Ranking minibinder variants against a Pseudomonas protein

The target is the Immunity protein 40 domain-containing protein from Pseudomonas.

Target sequence: MTLADLQRLSVSQSELVLPYPHAITALQLLEATGAILMGWEGWLLYPDGRLGHSDMHQGTTDTSALSSSEAYSWAKASMTLSQNEHELQNETTDIKLLFCIVVNA

Starting binder sequence: SLEPAEILFKLIREFSEENEDEYVRHVRENPGDPEKDEEFAREMARRFREEHRDELPPEIRNNPELLFRIALHQLRGFARRLAR

The predicted pose of the binder on its target:
């Protein structure tokens, strides 16, 4: 699976906005390219197809204190924590948490 | 890999549940205070590491800055849940 494949799966044409399994794959591929990770933003995909921002799940940190590998490890950990919390709080709602990955090109 | 992050999730969830009263007290006593949030997150990260030293993958256990940033993420999420 390539970054181009992931971009086609993204709900955004200009950003990588992906569900949890694909978001983790995107982080791995982006790290291999040397992209500088700035963080991630949580989006919600509702059953009727509407998109919203997640007030509950946002991935920001001061990356100046982290190496590149540390920033990517932090993103994988924080995405996993947020995904598991989302699943616990939304077991019956079919609202999907998506991760908008923010890099400094 | 996903496996280290899954181990971390389980341990952090257990730790957060065990220490919920401390998280609540911090958020109520120090609303909107980034310096106090960082101080608290560093202390929680230190305690978490000590409690789970043998269970944590070495790349996480030996990285205090990473643990701090993860704890800070959890604290900020907790504060958002309390504000609702």
């Amino acid at each position: 699976m390539t970054l181009a494949d992931l971009q086609r799966l993204s709900v955004s044409q200009s950003e990588l906005v992906l569900p949890y399994p694909h978001a983790i794959t995107a982080l791995q591929l982006l790290e291999a390219t040397g992209a500088i990770l700035m963080g991630w933003e949580g989006w919600l995909l509702y059953p009727d197809g509407r998109l919203g921002h997640s007030d509950m799940h946002q991935g920001t940190t001061d990356t100046s204190a982290l190496s590149s590998s540390e920033a990517y490890s932090w993103a994988k950990a924080s995405m996993t924590l947020s995904q598991n919390e989302h699943e616990l709080q939304n077991e019956t709602t079919d609202i999907k948490l998506l991760f908008c990955i923010v890099v400094n090109a | 890999s996903l496996e280290p992050a899954e181990i971390l999730f389980k341990l952090i969830r257990e730790f957060s549940e065990e220490n919920e009263d401390e998280y609540v007290r911090h958020v109520r006593e120090n609303p909107g205070d980034p310096e106090k949030d960082e101080e608290f997150a560093r202390e929680m990260a230190r305690r978490f590491r000590e409690e789970h030293r043998d269970e944590l993958p070495p790349e996480i256990r030996n990285n205090p800055e990473l643990l701090f940033r993860i704890a800070l993420h959890q604290l900020r999420g907790f504060a958002r849940r309390l504000a609702r």

The structures and binding effects described here may be plausible, but all are computed rather than measured.

In round 1, E65W is introduced into the starting design, and predicted binding declines sharply. The binder's E65, in helix 4, lies against target A65 and L66. With tryptophan there, the binder can no longer be placed reliably on the target. A flexible, charged side chain has become a large, rigid ring, and this spot may lack room for it.

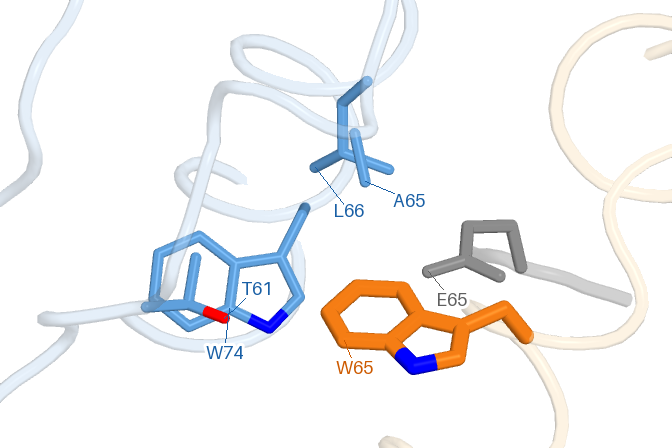
Close-up of E65W, with the old side chain in gray, the new one in orange, and target T61, A65, L66 and W74 in blue. Here and below, any dashes link polar atoms that lie close in one sampled model; the text goes by what most predictions agree on, which may be fewer bonds.

Round 2 tries L2M, which makes little difference to predicted complex formation. The binder's L2, in helix 1, rests on target Y20 and I24, whereas methionine finds no lasting partner. Since losing this hydrophobic contact costs so little, it probably contributes little. The starting design stays.

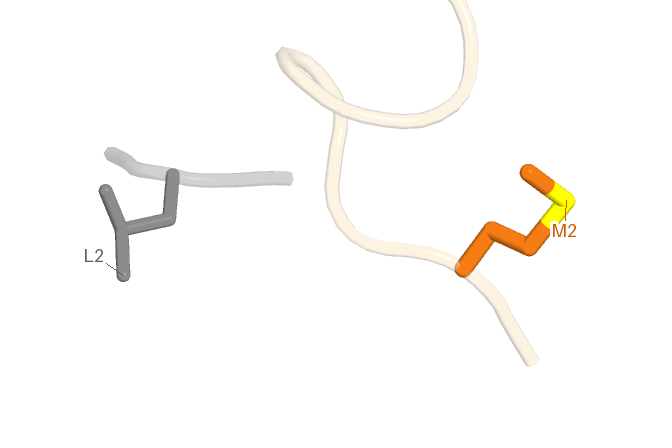
Close-up of L2M, with the old binder laid onto the new pose and no target residue near enough to draw.

In round 3, predicted affinity for I70F/R80H is severely compromised. Both positions are in binder helix 4, where I70 covers target A77 and R80 lies along target M56. The variant has no convincing bound arrangement. Phenylalanine may crowd the fit against alanine, or histidine may lack arginine's reach, but the two effects cannot be separated.

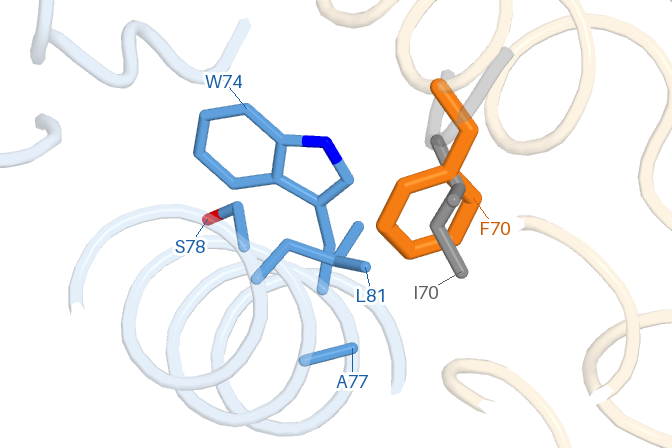
Close-up of I70F with target W74, A77, S78 and L81.

The E3S/L66I variant of round 4 is expected to bind less strongly. The binder's E3, in helix 1, has no regular target contact, while its L66, in helix 4, sits against target S73 and W74. After mutation the binding mode is uncertain. Isoleucine branches closer to the backbone than leucine and may fit this surface less well, although E3S could also contribute.

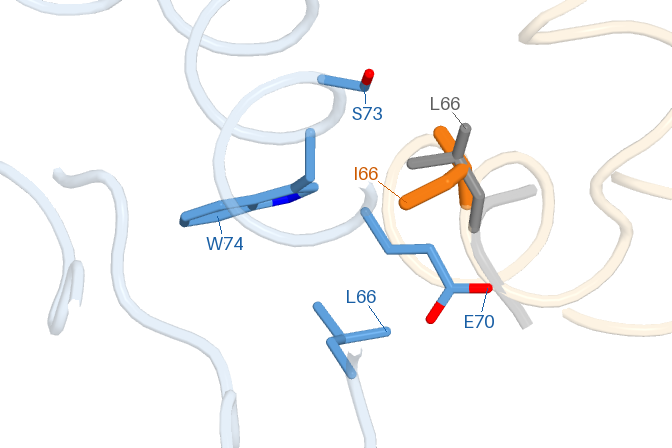
Close-up of binder L66I with target L66, E70, S73 and W74.

When H73S is introduced in round 5, modelled binding falls steeply. The binder's H73, in helix 4, nestles against target W40 and S78 and hydrogen-bonds to target S82. The serine variant yields no trustworthy complex. Histidine offers both a flat ring for packing and nitrogens for hydrogen bonding; serine is polar too, but presumably too short for either job here.

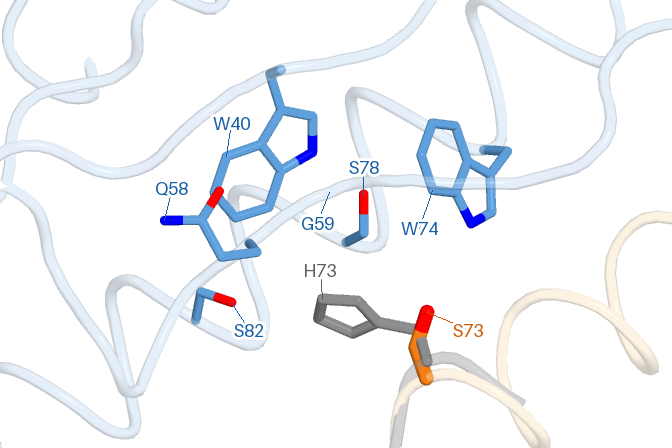
Close-up of H73S, with the variant laid onto the earlier design's pose beside target W40, Q58, G59, W74, S78 and S82.

Round 6 brings R69I, and the computed consequence is a large loss of binding. The binder's R69, in helix 4, hydrogen-bonds to target T61 and leans on target L66, both loop residues. With isoleucine, the binder's placement is unresolved. A short hydrocarbon side chain can neither reach as far nor donate that bond, which likely explains the loss.

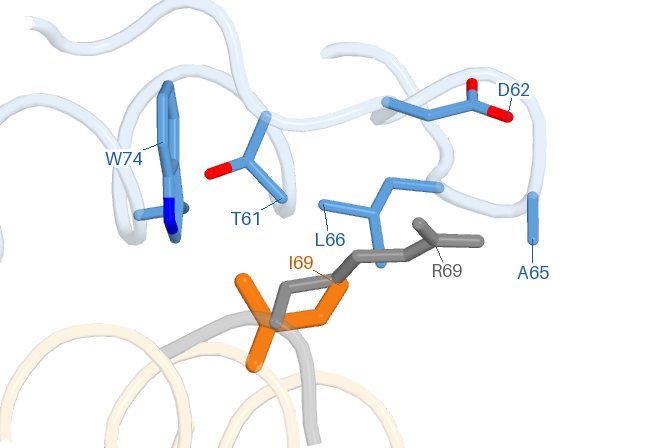
Close-up of R69I with target T61, D62, A65, L66 and W74.

In round 7, predicted affinity for A5E/H73S is reduced. The binder's A5, in helix 1, normally touches target T80, and H73S again removes the ring that meets target W40, S78 and S82. No dependable complex emerges. The loss is milder than with H73S alone, for reasons the contacts do not reveal. The starting design remains the best design so far.

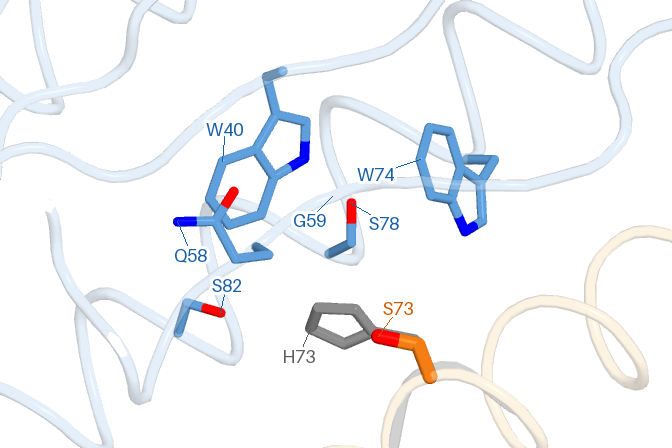
Close-up of H73S in the A5E/H73S variant, laid onto the earlier design's pose, with target residues including W40, S78 and S82.

The L2P/R80K variant of round 8 is predicted to bind more strongly. Where binder L2 rested on target Y20 and I24, proline only grazes target I24 and Q28. In helix 4, K80 keeps arginine's contact with target M56 and adds a hydrogen bond to the backbone of target D55. That bond may help, as may proline, which often suits the first turn of a helix, but this round cannot divide the credit. Both mutations are carried forward.

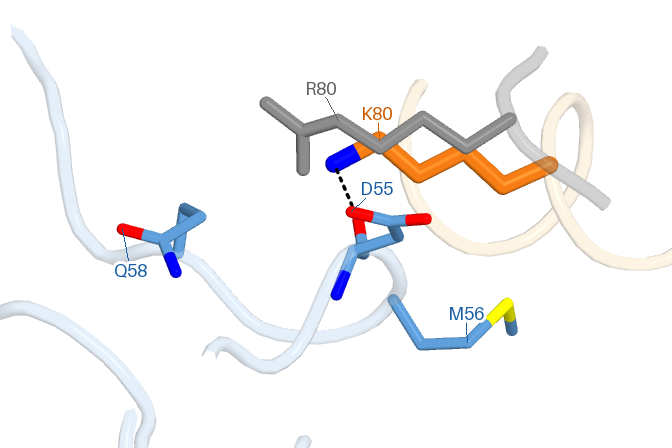
Close-up of R80K with target D55, M56 and Q58.

When Q74A is added to the best design so far in round 9, predicted binding improves. By now the binder's Q74, in helix 4, only brushes target L81, and alanine does the same. Elsewhere, binder E65 loses its contact with target L66, so the contacts do not explain the gain. Perhaps alanine steadies the helix, or is a better neighbor for leucine than a polar amide is. Q74A is kept.

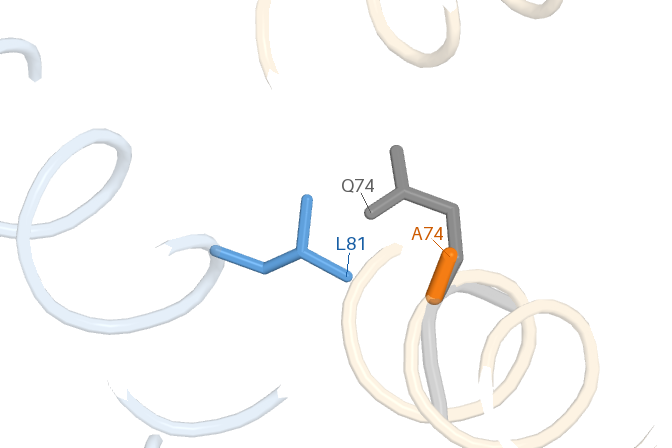
Close-up of Q74A with target L81.

Round 10 tests I70W/H73L, and the result is a heavy loss in predicted complex formation. The binder adopts a different pose. Its position 70 moves from target A77 to T80 and L81. Its position 73 keeps target L81 but trades W40, S78 and S82 for N84 and E85, losing the hydrogen bonds to S82 and the backbone of S78. Tryptophan's bulk, leucine's inability to form those bonds, or both may drive the shift. Neither mutation is kept.

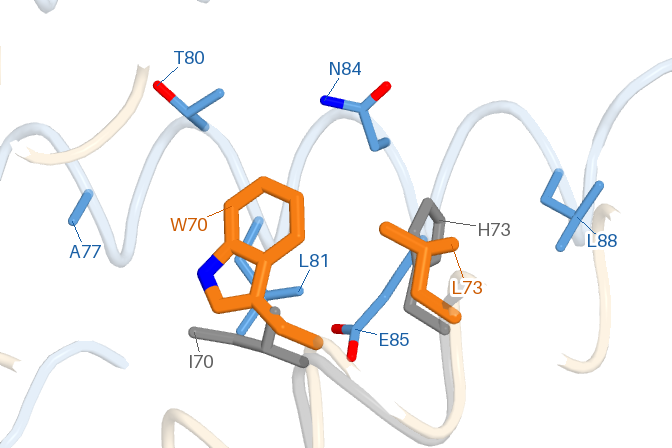
Close-up of I70W/H73L, with the old binder laid onto the new pose beside target A77, T80, L81, N84, E85 and L88.

In round 11, computed affinity for K80E is much weaker. Glutamate still lies against target M56, but the hydrogen bond to the backbone of target D55 disappears. Binder L66 also lets go of target S73, and binder R84 of target M56. A carboxylate cannot donate lysine's hydrogen bond, and the acidic D55 probably repels it. Lysine stays.

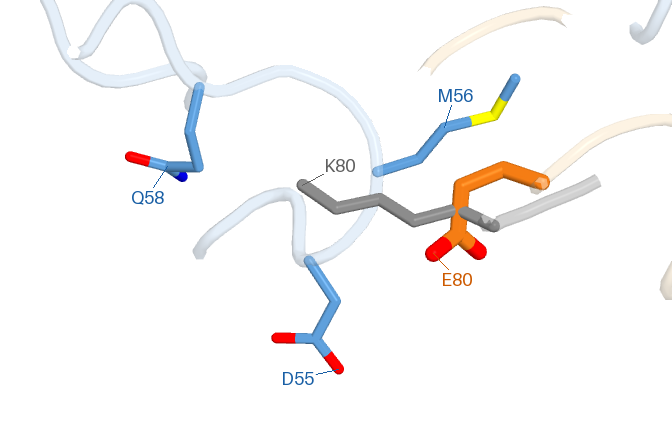
Close-up of K80E with target D55, M56 and Q58.

The H73N variant of round 12 is expected to bind far less strongly. In the best design so far, H73 fits against target W40, S78 and L81 and hydrogen-bonds to S82 and the backbone of S78. With asparagine, no clear binding mode appears. An amide can sometimes mimic histidine's hydrogen bonding, so the result suggests that the ring's size and shape matter too.

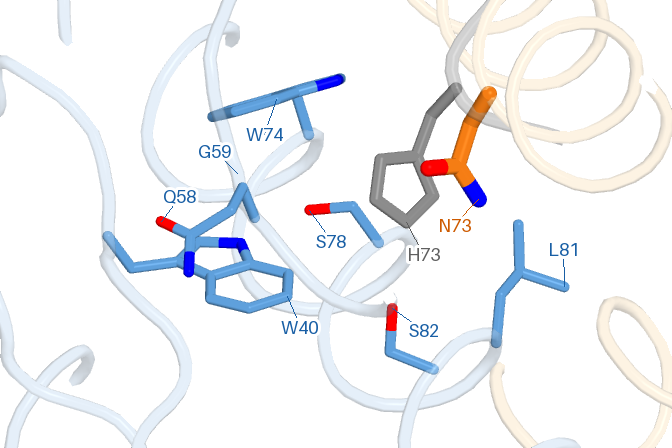
Close-up of H73N, with the variant laid onto the earlier design's pose beside target residues including W40, S78, L81 and S82.

When H73S is introduced in round 13, now alongside L2P/Q74A/R80K, predicted binding drops sharply. The ring that engaged target W40, S78, L81 and S82 is gone, and the binder's position is again in doubt. The mutations carried forward apparently cannot compensate, and histidine is retained.

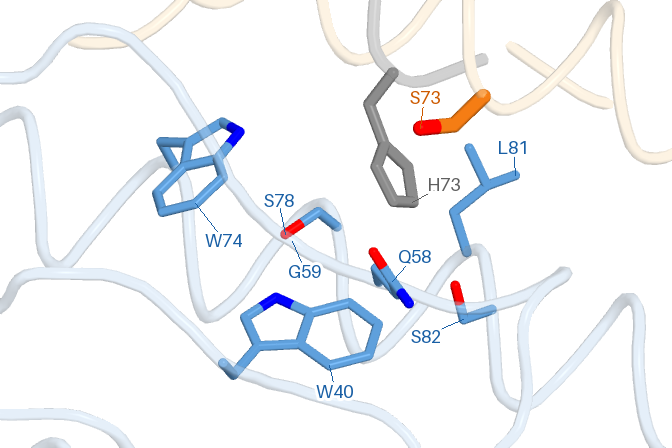
Close-up of H73S with target W40, Q58, G59, W74, S78, L81 and S82.

Round 14 tries I60Y, and the modelled consequence is a large gain in binding. The binder's I60, in helix 3, makes no consistent contact with the target, but tyrosine reaches target A77. Binder E6, in helix 1, also comes to rest on target T80. Alanine's small side chain leaves room for a flat ring to approach the target helix, so tyrosine plausibly widens the patch that binder I70 already covers. This variant becomes the best design so far.

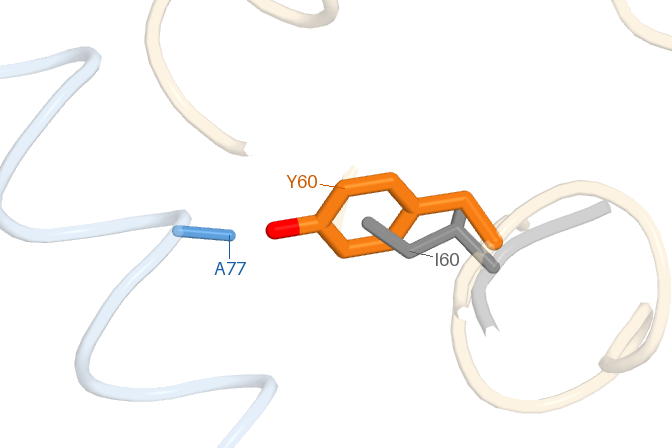
Close-up of I60Y with target A77.

In round 15, predicted affinity for K80R is essentially unaltered. Both side chains lie against target M56, and the hydrogen bond simply moves from the backbone of target D55 to that of M56. Either long, positive donor seems to suit this loop. This hints that L2P mattered in round 8, although the binder has since changed elsewhere. K80 is retained.

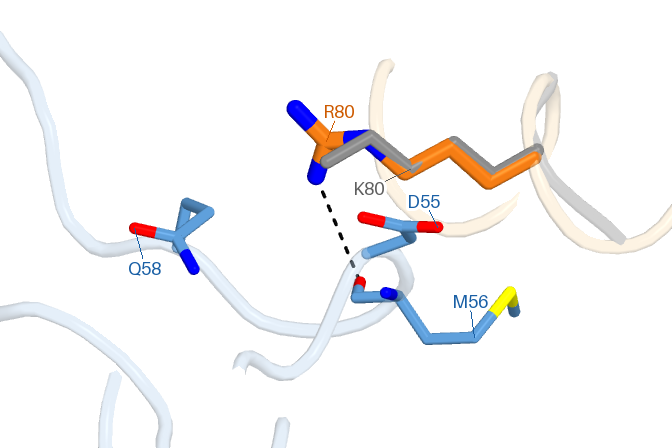
Close-up of K80R with target D55, M56 and Q58.

The L8F/R13A variant of round 16 is predicted to bind much less strongly. In binder helix 1, L8 only skims target A77, and R13 only skims target L88. Phenylalanine settles against A77, while alanine has no lasting contact. Binder F9 gains target T80, but binder A5 and E6 both lose it, and E6 loses its hydrogen bond to target N84. The helix may be sitting less favorably, through either mutation or both. Neither is kept.

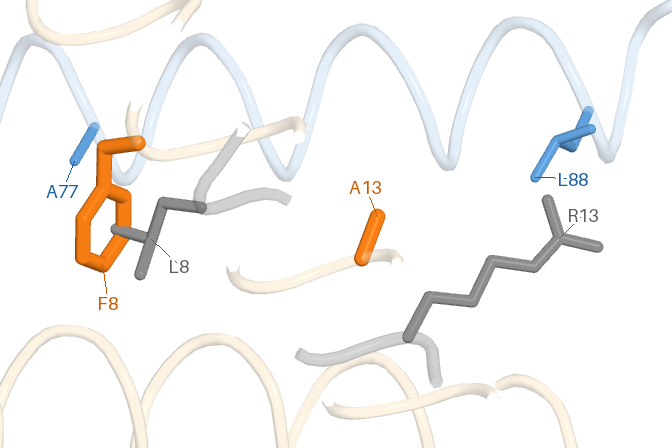
Close-up of L8F/R13A with target A77 and L88.

The best design overall is that of round 14, which carries L2P/I60Y/Q74A/R80K. It is predicted to bind far better than the start, and its interface is modelled with confidence.

Final binder sequence: SPEPAEILFKLIREFSEENEDEYVRHVRENPGDPEKDEEFAREMARRFREEHRDELPPEYRNNPELLFRIALHALRGFAKRLAR

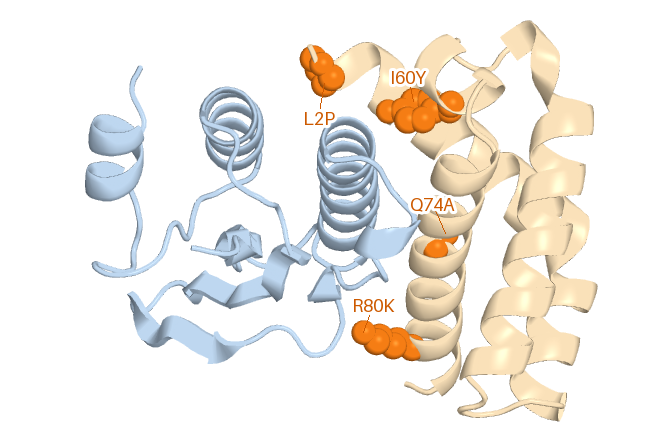
The whole final complex, with the target in pale blue, the binder in pale orange, and side chains that differ from the start as orange spheres.

The predictions favor a binder whose helix 4 carries the core of the interface. Position 73 calls for histidine, which combines ring packing against target W40, S78 and L81 with hydrogen bonds to S82 and the S78 backbone. Position 69 favors arginine, a long donor that reaches target T61, and position 80 takes lysine or arginine beside target D55 and M56. Binder L66 and I70 supply moderately sized aliphatic side chains, although their replacements appear only in paired mutations. At binder position 74, alanine is preferred to glutamine.

Around that core, the predictions favor tyrosine at binder position 60, against target A77. In helix 1, binder A5, E6, F9 and I12 cover the target surface formed by T80, L81 and N84, while position 2 seems to need no firm contact. Polar links complete the modelled interface: binder E59 to target S73, binder N63 to target E70, and a salt bridge from binder R81 to target E85.

In the binder, the predictions argue against smaller polar residues at 73, isoleucine at 69, a negative charge at 80 and tryptophan at 65. Aromatic rings at 8 and 70 also deserve caution, with the caveat that each comes with another mutation. Added bulk appears most useful where it reaches the target from a previously idle position and leaves the existing contacts intact.